Side-chain changes in an antibody Fv modelled against a CPCC family protein

The starting design was an antibody Fv modelled against a CPCC family cysteine-rich protein from Actinomycetes. No experiments were involved: structures and binding effects alike were computed predictions.

Starting design: VH: QVQLVQSGAEVKKPGSSVKVSCKASGGSFSYQYVSWVRQAPGQGLEWMGWIDPIYGTTNYAQKFQGRVIITADESSNTAYMELNSLKSEDTAVYYCAKPRNYSSNDYDWGAAHSALIWGQGTMVTVSS VL: DIVLTQTPLSLPVSLGDQASISCRSSQSLFPSYGSRYLHWYLQKPGQSPKLLIYKASNRESGVPDRFSGSGSGTDFTLKISRVEAEDLGVYFCSQRLSSKAITFGAGTKLELK

Target: MDLPYPCVCCGYRTLGDPPGSHEICQVCHWEDDVYQLRWPYRAGGANKSSLIDAQRNFGRYGASDEDRLVENRAVTSALVV

Backbone model:
């Protein structure tokens, strides 16, 4: 079931509130930090990677950061199946 | 080195409202959210909500939804918590808190938004 | 609906004792990240809470090395190798497993026998 708002990292509708909520996306595990949305090239804050790097990371291995992979492995496998 | 300095103690009557201030001293909120937490006498800590002081986005604990208003004034580095329709059970010390500061090499991501530094607290007493 | 259970609720000690305080989360949506959102505070009488340990095991600046934190998943422990008088007070764990709320344990009062 889709929630009302997309995650700015992966684009899936995984958030219940508008951008800046600090919710953690169930798919890519990006935390919705409004300051990393405002300055998308800045690393650090709620997330280790910048938003731009996190988007690239998601395209590469299905999570916002390598440190998030262990949480995302079962979800990624289910999506492939 | 940023310290959170809160407004002074208040004595209020039931049915009234209180507004507590929290000023960042020795710096700014550094684009970090501000949380409000209260502690009734002899009791544990109860999270009330938080605000993003730049964009004004808020999140309130369900218990306080409809009674609490958290605001911020970016120009003065000050956050506010207003609690309406006060009752005697709202007697507590009210704390503001913010995440510990990051450095450019600090990989304390995610954790820092919940690892808090606290203001000195504001006693609010509700009695007739 | 996350509950943090601290044990014991009261821990009487003599100065110089080793002390151990447990914090257990009722569940973790992100098991491998649970330690990253688990923090410890000391509240001395009449004072605000002070951050002691963040991310389960990292000492905040100025915290003596006799304090150590460990644990992962849902089970976390704070240890004091040699209790000193300045260590007395109430220890709280906290955790945020959802984006919206911070949960606190009920506290453990470290007190003299």
């Amino acid at each position: 079931m889709d929630l009302p708002y997309p995650c700015v990292c992966c684009g899936y509708r995984t958030l219940g509130d508008p951008p800046g909520s600090h919710e953690i996306c169930q798919v890519c595990h990006w935390e919705d930090d409004v300051y990393q949305l405002r300055w998308p090239y800045r690393a650090g804050g709620a997330n280790k990677s910048s938003l731009i790097d996190a988007q690239r990371n998601f395209g590469r291995y299905g999570a916002s950061d390598e440190d998030r992979l262990v949480e995302n492995r079962a979800v990624t496998s289910a999506l492939v199946v | 080195q940023v310290q959170l300095v809160q407004s002074g103690a208040e004595v209020k009557k039931p049915g009234s409202s209180v507004k507590v201030s929290c000023k960042a001293s020795g710096g700014s909120f550094s684009y970090q959210y501000v949380s409000w937490v209260r502690q009734a006498p002899g009791q544990g800590l109860e999270w009330m909500g938080w605000i993003d002081p730049i964009y004004g986005t808020t999140n309130y604990a369900q218990k306080f939804q409809g009674r609490v208003i958290i605001t911020a004034d970016e120009s003065s580095n000050t956050a506010y918590m207003e609690l309406n329709s006060l009752k005697s059970e709202d007697t507590a010390v009210y704390y503001c808190a913010k995440p510990r500061n990051y450095s450019s090499n600090d990989y304390d991501w995610g954790a820092a938004h919940s690892a808090l530094i606290w203001g000195q607290g504001t006693m609010v007493t509700v009695s007739s | 609906d996350i509950v943090l259970t601290q044990t014991p609720l009261s821990l009487p000690v003599s100065l110089g004792d080793q002390a151990s305080i447990s914090c257990r989360s009722s569940q973790s949506l992100f098991p491998s990240y649970g330690s990253r959102y688990l923090h410890w505070y000391l509240q001395k009488p009449g004072q605000s809470p002070k951050l002691l340990i963040y991310k389960a095991s990292n000492r905040e600046s100025g915290v003596p090395d006799r304090f150590s934190g460990s644990g992962s998943g849902t089970d976390f422990t704070l240890k004091i190798s040699r209790v000193e008088a300045e260590d007395l007070g109430v220890y709280f764990c906290s955790q945020r497993l959802s984006s919206k709320a911070i949960t606190f344990g009920a506290g453990t009062k470290l007190e003299l026998k």

Numbering is sequential along each chain, and residues not labelled VH or VL belong to the target. CDR-H1 and CDR-H2 lay over His22 and the helical Val34 and Tyr35, while CDR-H3 followed the Gly45–Lys48 loop. CDR-L1 covered Ile24, His29 and the region around Glu71, and CDR-L3 formed salt bridges with Asp17 and Glu31. Each step was compared with the incumbent, the best design so far.

Step 1. VH Tyr31→Ala/VL Tyr33→Arg was predicted to be deleterious. VH Tyr31 had packed against Tyr35 and Trp39, and VL Tyr33 against Asp67, Arg68 and Glu71. The variant could not be placed reliably, so the loss of aromatic packing was only a possible cause.

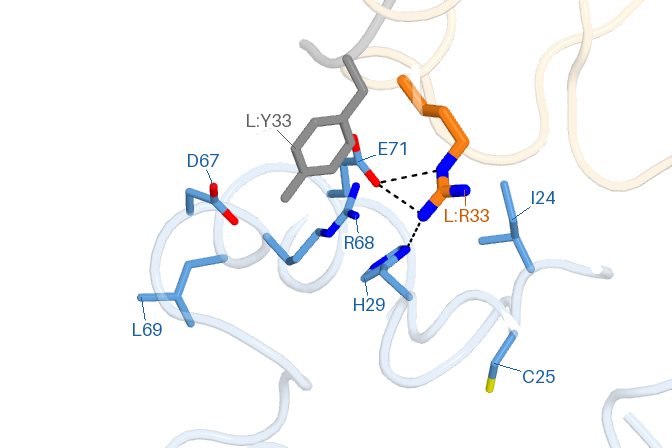
VL Tyr33→Arg, with the old side chain gray, the new one orange and target residues, including Asp67, Arg68 and Glu71, blue. These views use one predicted model apiece and draw its polar contacts as dashes; a bond that most other predictions lack is treated as absent in the text.

Step 2. VH Tyr55→Asp/VL Leu29→Arg was expected to reduce affinity. VH Tyr55 had rested on Val34 and Tyr35, whereas VL Leu29 only grazed Glu71. A carboxylate may have suited that hydrophobic patch poorly, but the binding geometry was again uncertain.

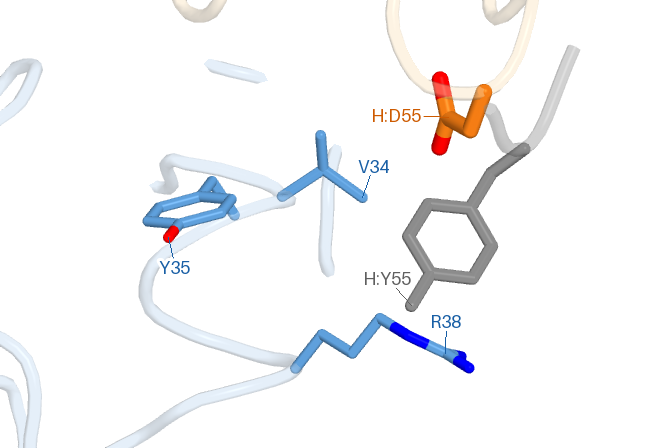
VH Tyr55→Asp near Val34, Tyr35 and Arg38.

Step 3. A predicted loss followed VH Tyr102→Val/VH Gly110→Phe. In CDR-H3, VH Tyr102 had contacted Gly45, and VH Gly110 had shared a backbone hydrogen bond with Ala46. Added bulk could have hindered this close approach, although no dependable model emerged.

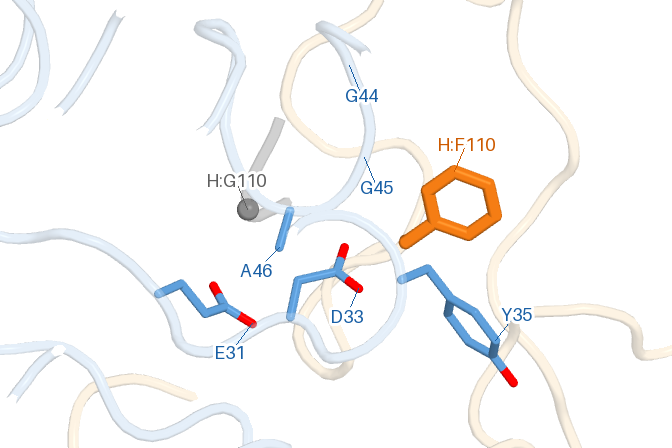
VH Gly110→Phe, overlaid on the earlier pose near Gly44, Gly45 and Ala46.

Step 4. VH Tyr31→Phe/VH His113→Glu was predicted to be neutral. VH Phe31 preserved the packing on Tyr35 and Trp39, suggesting that the hydroxyl was dispensable. VH Glu113 still touched His22 but lost the hydrogen bond to the Ala46 backbone and approached the like-charged Asp33, with no evident net cost. The starting design remained the incumbent.

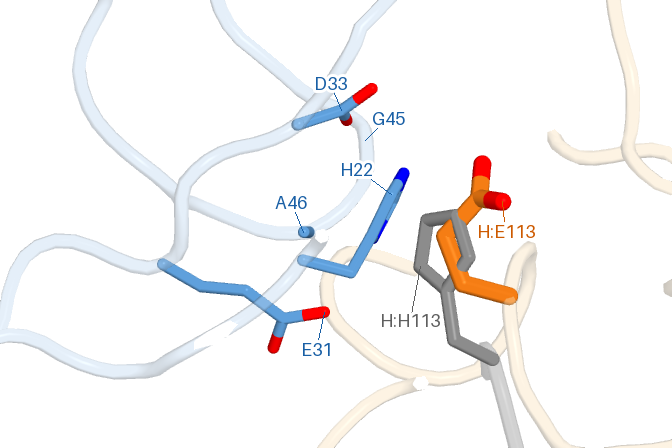
VH His113→Glu near His22, Asp33 and Ala46.

Step 5. VH Tyr33→Ala/VH Ala111→Ser was expected to enhance affinity greatly and became the incumbent. VH Ala111 had made no lasting contact, but the serine donated a hydrogen bond to Glu31 and packed against Ala46. Truncating VH Tyr33 removed its contact with His22, which now bonded to VH Asp52. The pose shifted, and VH Gly110 paired with Gly45 instead of Ala46. Removing the ring may have let CDR-H3 settle toward Glu31, though neither change was tested alone.

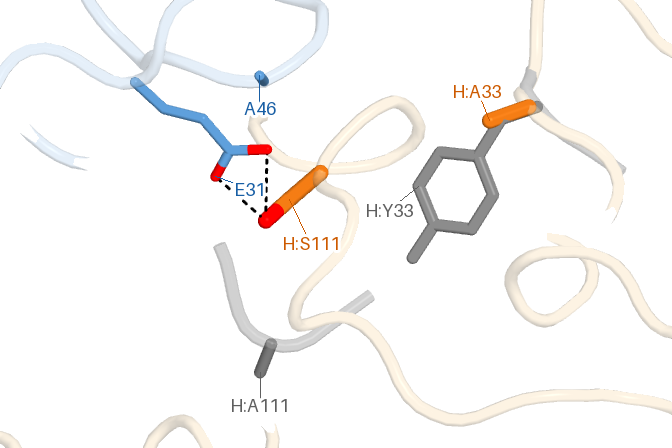
VH Tyr33→Ala/VH Ala111→Ser near Glu31 and Ala46, with the old binder overlaid on the new pose.

Step 6. VH Gly110→Tyr/VL Lys100→Arg was predicted to destabilize the complex. VL Arg100 maintained the salt bridge to Asp17. VH Tyr110 kept the backbone bond to Gly45 and added packing on His22, Asp33 and Tyr35, but VH Asp52 lost its bond to His22. The ring may have displaced useful CDR-H2 interactions.

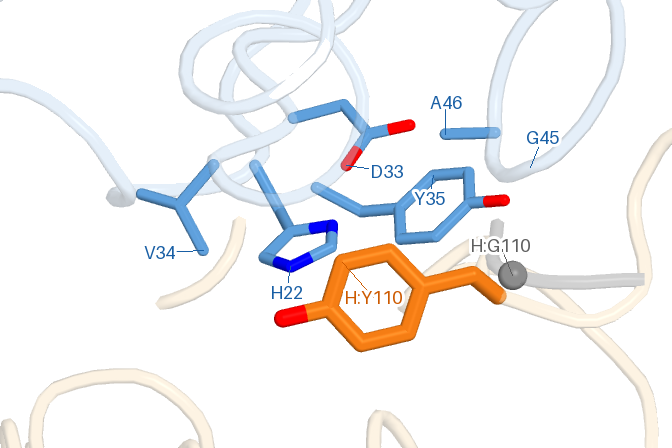
VH Gly110→Tyr near His22, Asp33, Tyr35 and Gly45.

Step 7. VH Tyr31→Ser/VH Ser111→Asp produced a large predicted loss. VH Ser31 gave up the packing on Tyr35 and Trp39, and VH Asp111 replaced the hydrogen bond to Glu31 with two neighbouring negative charges. The pose moved, plausibly through both repulsion and lost packing.

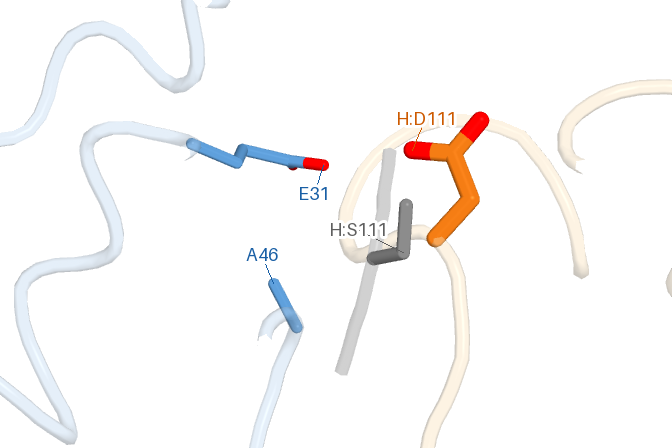
VH Ser111→Asp near Glu31 and Ala46.

Step 8. VH Tyr55→Asp/VH Ser111→Lys was predicted to be strongly deleterious. VH Asp55 still lay against Val34, but VH Lys111 found no stable partner, and CDR-H3 lost backbone bonds to Gly45. VL Arg96 paired with Glu31 instead. Despite its complementary charge, lysine was probably too long for the serine's site.

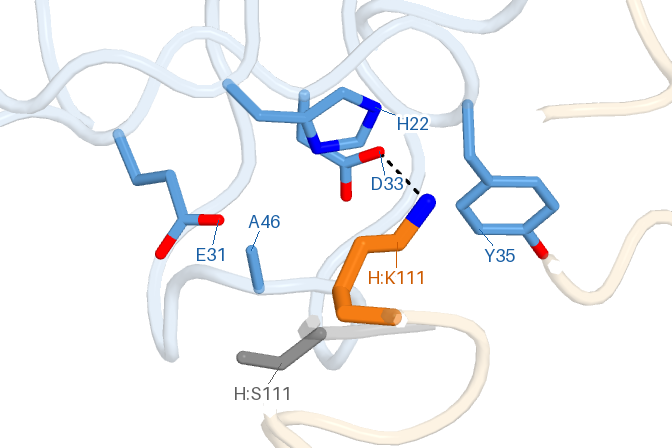
VH Ser111→Lys near Glu31 and Ala46, with the old binder overlaid on the new pose.

Step 9. VH Asp52→Asn/VL Ser99→Ala was expected to reduce affinity. The amide removed a like-charge pairing with Asp33 but lost the hydrogen bond to His22 and packed on Gly20. In CDR-L3, VL Ala99 only brushed Glu23, where the serine had packed. The pose shifted and VH Ile54 left Val34 and Tyr35, so the lost contacts apparently outweighed any relief of repulsion.

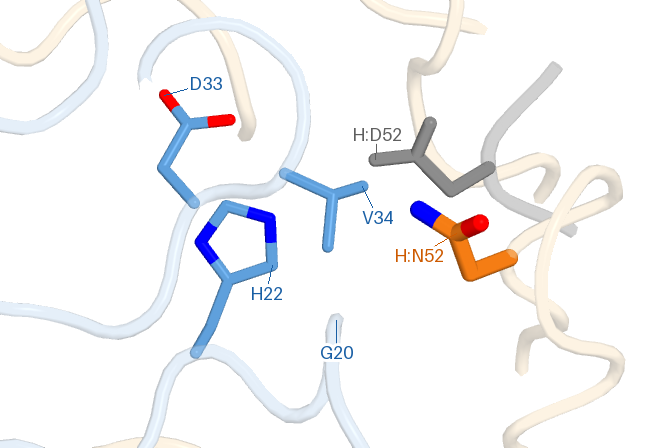
VH Asp52→Asn near Gly20, His22 and Asp33.

Step 10. VH Tyr55→Val/VL Phe30→Leu gave a predicted gain and was carried forward. Both smaller side chains made less contact: VH Val55 scarcely reached Val34, and VL Leu30 left His29 and Glu71. In the shifted pose, CDR-H2 released His22, while VH Tyr107 packed on Ala43 and Gly44 and VH Asp108 gained a backbone bond to Gly45. Trimming the flanking rings may have let CDR-H3 fit the target loop more closely.

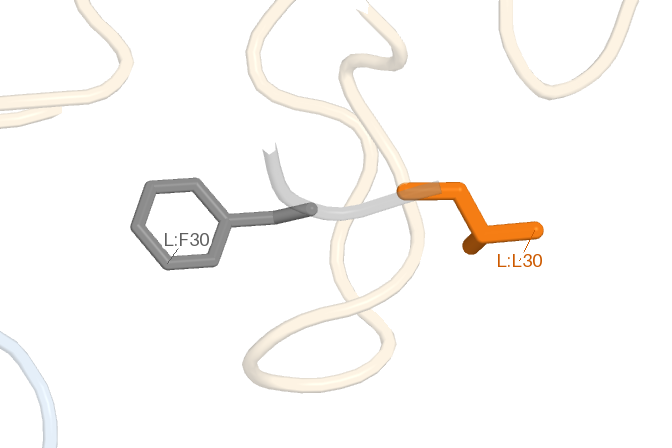
VL Phe30→Leu, with the old binder overlaid on the new pose and no target residue close enough to draw.

Step 11. VH Trp109→Tyr/VH Gly110→Tyr was predicted to destabilize the complex. VH Tyr109 retained packing on Asn47 and Lys48 and added Gly44, while VH Tyr110 kept only the existing backbone bond to Gly45. The bond from VH Asp108 to Gly45 disappeared, suggesting a poorer fit between the two loops.

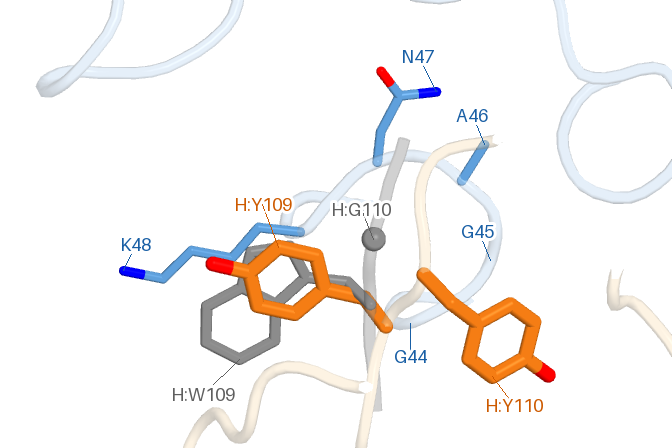
VH Trp109→Tyr/VH Gly110→Tyr beside the Gly44–Lys48 loop.

Step 12. VH Ile54→Tyr/VH Trp109→Tyr also led to a predicted loss. VH Ile54 had only skimmed Tyr35, whereas the tyrosine packed on Tyr35 and Arg38 and hydrogen-bonded to Trp39. VH Tyr109 behaved as before, and VH Asp108 again parted from Gly45. The extra CDR-H2 contacts apparently did not compensate.

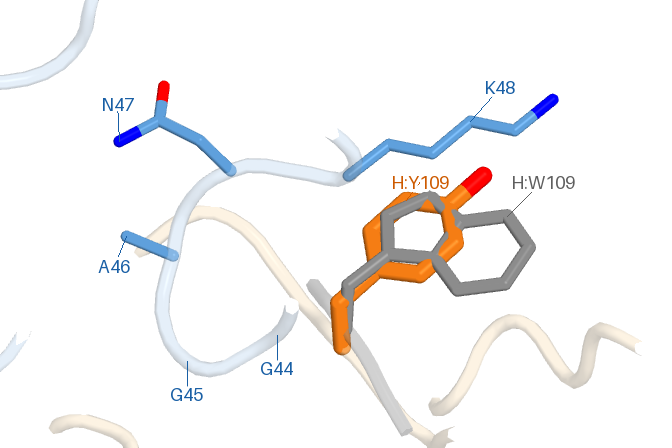
VH Trp109→Tyr near Gly44, Asn47 and Lys48.

Step 13. VH Trp109→Ala/VL Tyr33→Phe was predicted to be deleterious. Alanine could not replace the indole against Asn47 and Lys48, and VL Phe33 moved from Ile24 to His29, Glu71 and Val75. As the pose changed, VH Tyr107 and VH Asp108 lost contacts with the target loop, consistent with the tryptophan helping to seat CDR-H3.

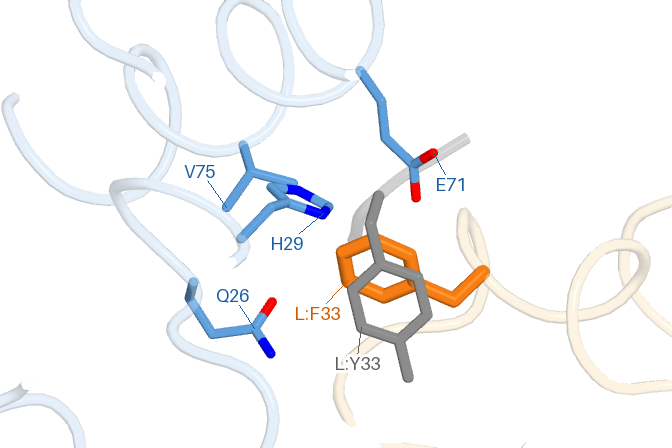
VL Tyr33→Phe near His29, Glu71 and Val75, with the old binder overlaid on the new pose.

Step 14. VH Ser111→Thr/VL Tyr33→Met was expected to reduce affinity sharply. Although threonine kept a hydroxyl, the hydrogen bond to Glu31 was lost, perhaps because the added methyl did not fit. VL Met33 exchanged Ile24 for His29, and the shifted pose brought VL Arg36 near the like-charged Arg68.

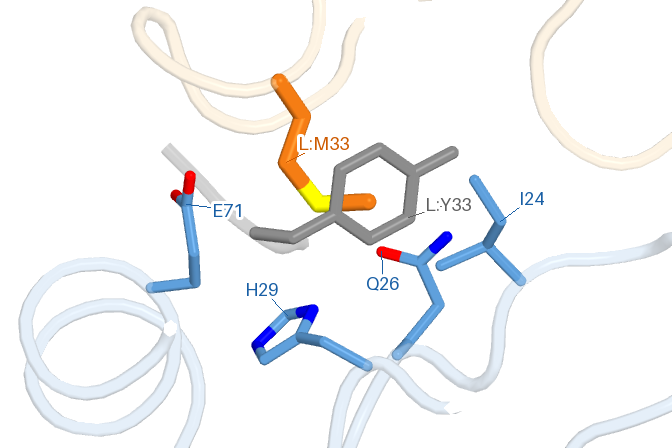
VL Tyr33→Met near Ile24 and His29, with the old binder overlaid on the new pose.

Step 15. VH Val55→Ile/VL Tyr33→Asn left predicted affinity about the same, and the incumbent stood. VH Ile55 restored packing on Val34, and VL Asn33 stayed against Ile24. A ring thus seemed unnecessary at VL position 33 in this pose.

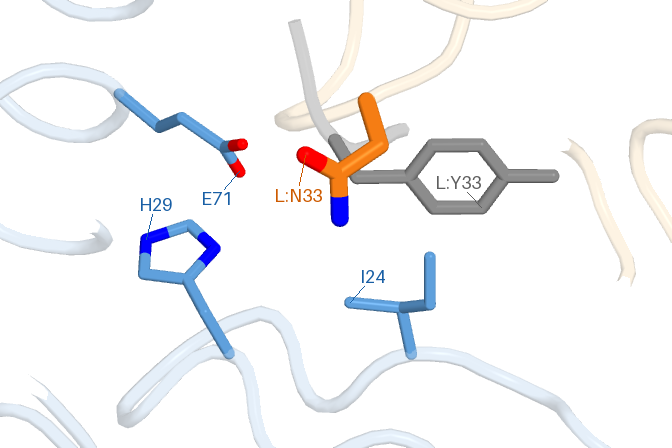
VL Tyr33→Asn near Ile24, His29 and Glu71.

Step 16. A large predicted loss accompanied VH His113→Asn/VL Ser32→Thr. VH His113 had bonded to the His22 backbone and packed on Ile24, whereas the asparagine bonded to Glu31. VL Thr32 packed on Val70, where the serine had merely grazed Gln26. The pose shifted and VH Asp108 lost its bond to Gly45. Since replacing the histidine was tolerated in step 4, it may have mattered only in the later pose.

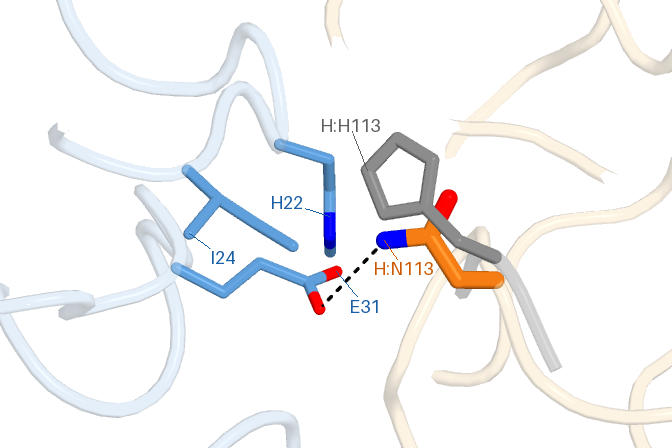
VH His113→Asn near His22, Ile24 and Glu31.

The best design came from step 10 and carried VH Tyr33→Ala/VH Tyr55→Val/VH Ala111→Ser/VL Phe30→Leu. It was expected to bind far more strongly than the starting design, and its interface was modelled with moderate confidence.

Final design: VH: QVQLVQSGAEVKKPGSSVKVSCKASGGSFSYQAVSWVRQAPGQGLEWMGWIDPIVGTTNYAQKFQGRVIITADESSNTAYMELNSLKSEDTAVYYCAKPRNYSSNDYDWGSAHSALIWGQGTMVTVSS VL: DIVLTQTPLSLPVSLGDQASISCRSSQSLLPSYGSRYLHWYLQKPGQSPKLLIYKASNRESGVPDRFSGSGSGTDFTLKISRVEAEDLGVYFCSQRLSSKAITFGAGTKLELK

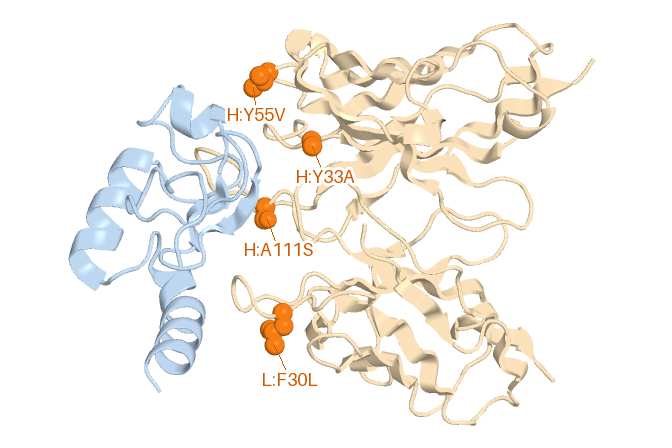
The final complex, with the target pale blue, the binder pale orange and side chains differing from the start as orange spheres.

The predictions favored an interface centred on CDR-H3, although paired changes left individual contributions uncertain. Glu31 was best met by a small, unbranched hydrogen-bond donor, VH Ser111, supported by the backbone of VH Ala112. The Ala43–Lys48 loop suited aromatic packing from VH Tyr107 and VH Trp109, with backbone bonds from VH Asp108 and VH Gly110 to Gly45. VH His113 engaged His22 and Ile24, and VL Tyr33 and VL Tyr37 also covered Ile24. At the edges, the models favored a ring at VH position 31 against Tyr35 and retained a positive charge at VL position 100 opposite Asp17, while smaller nonpolar residues sufficed at VH positions 33 and 55 and VL position 30. The changes to avoid, by these predictions, were charge or branching at VH position 111, rings at VH position 110, aspartate at VH position 55, and replacement of VH Trp109 or, in the final pose, VH His113.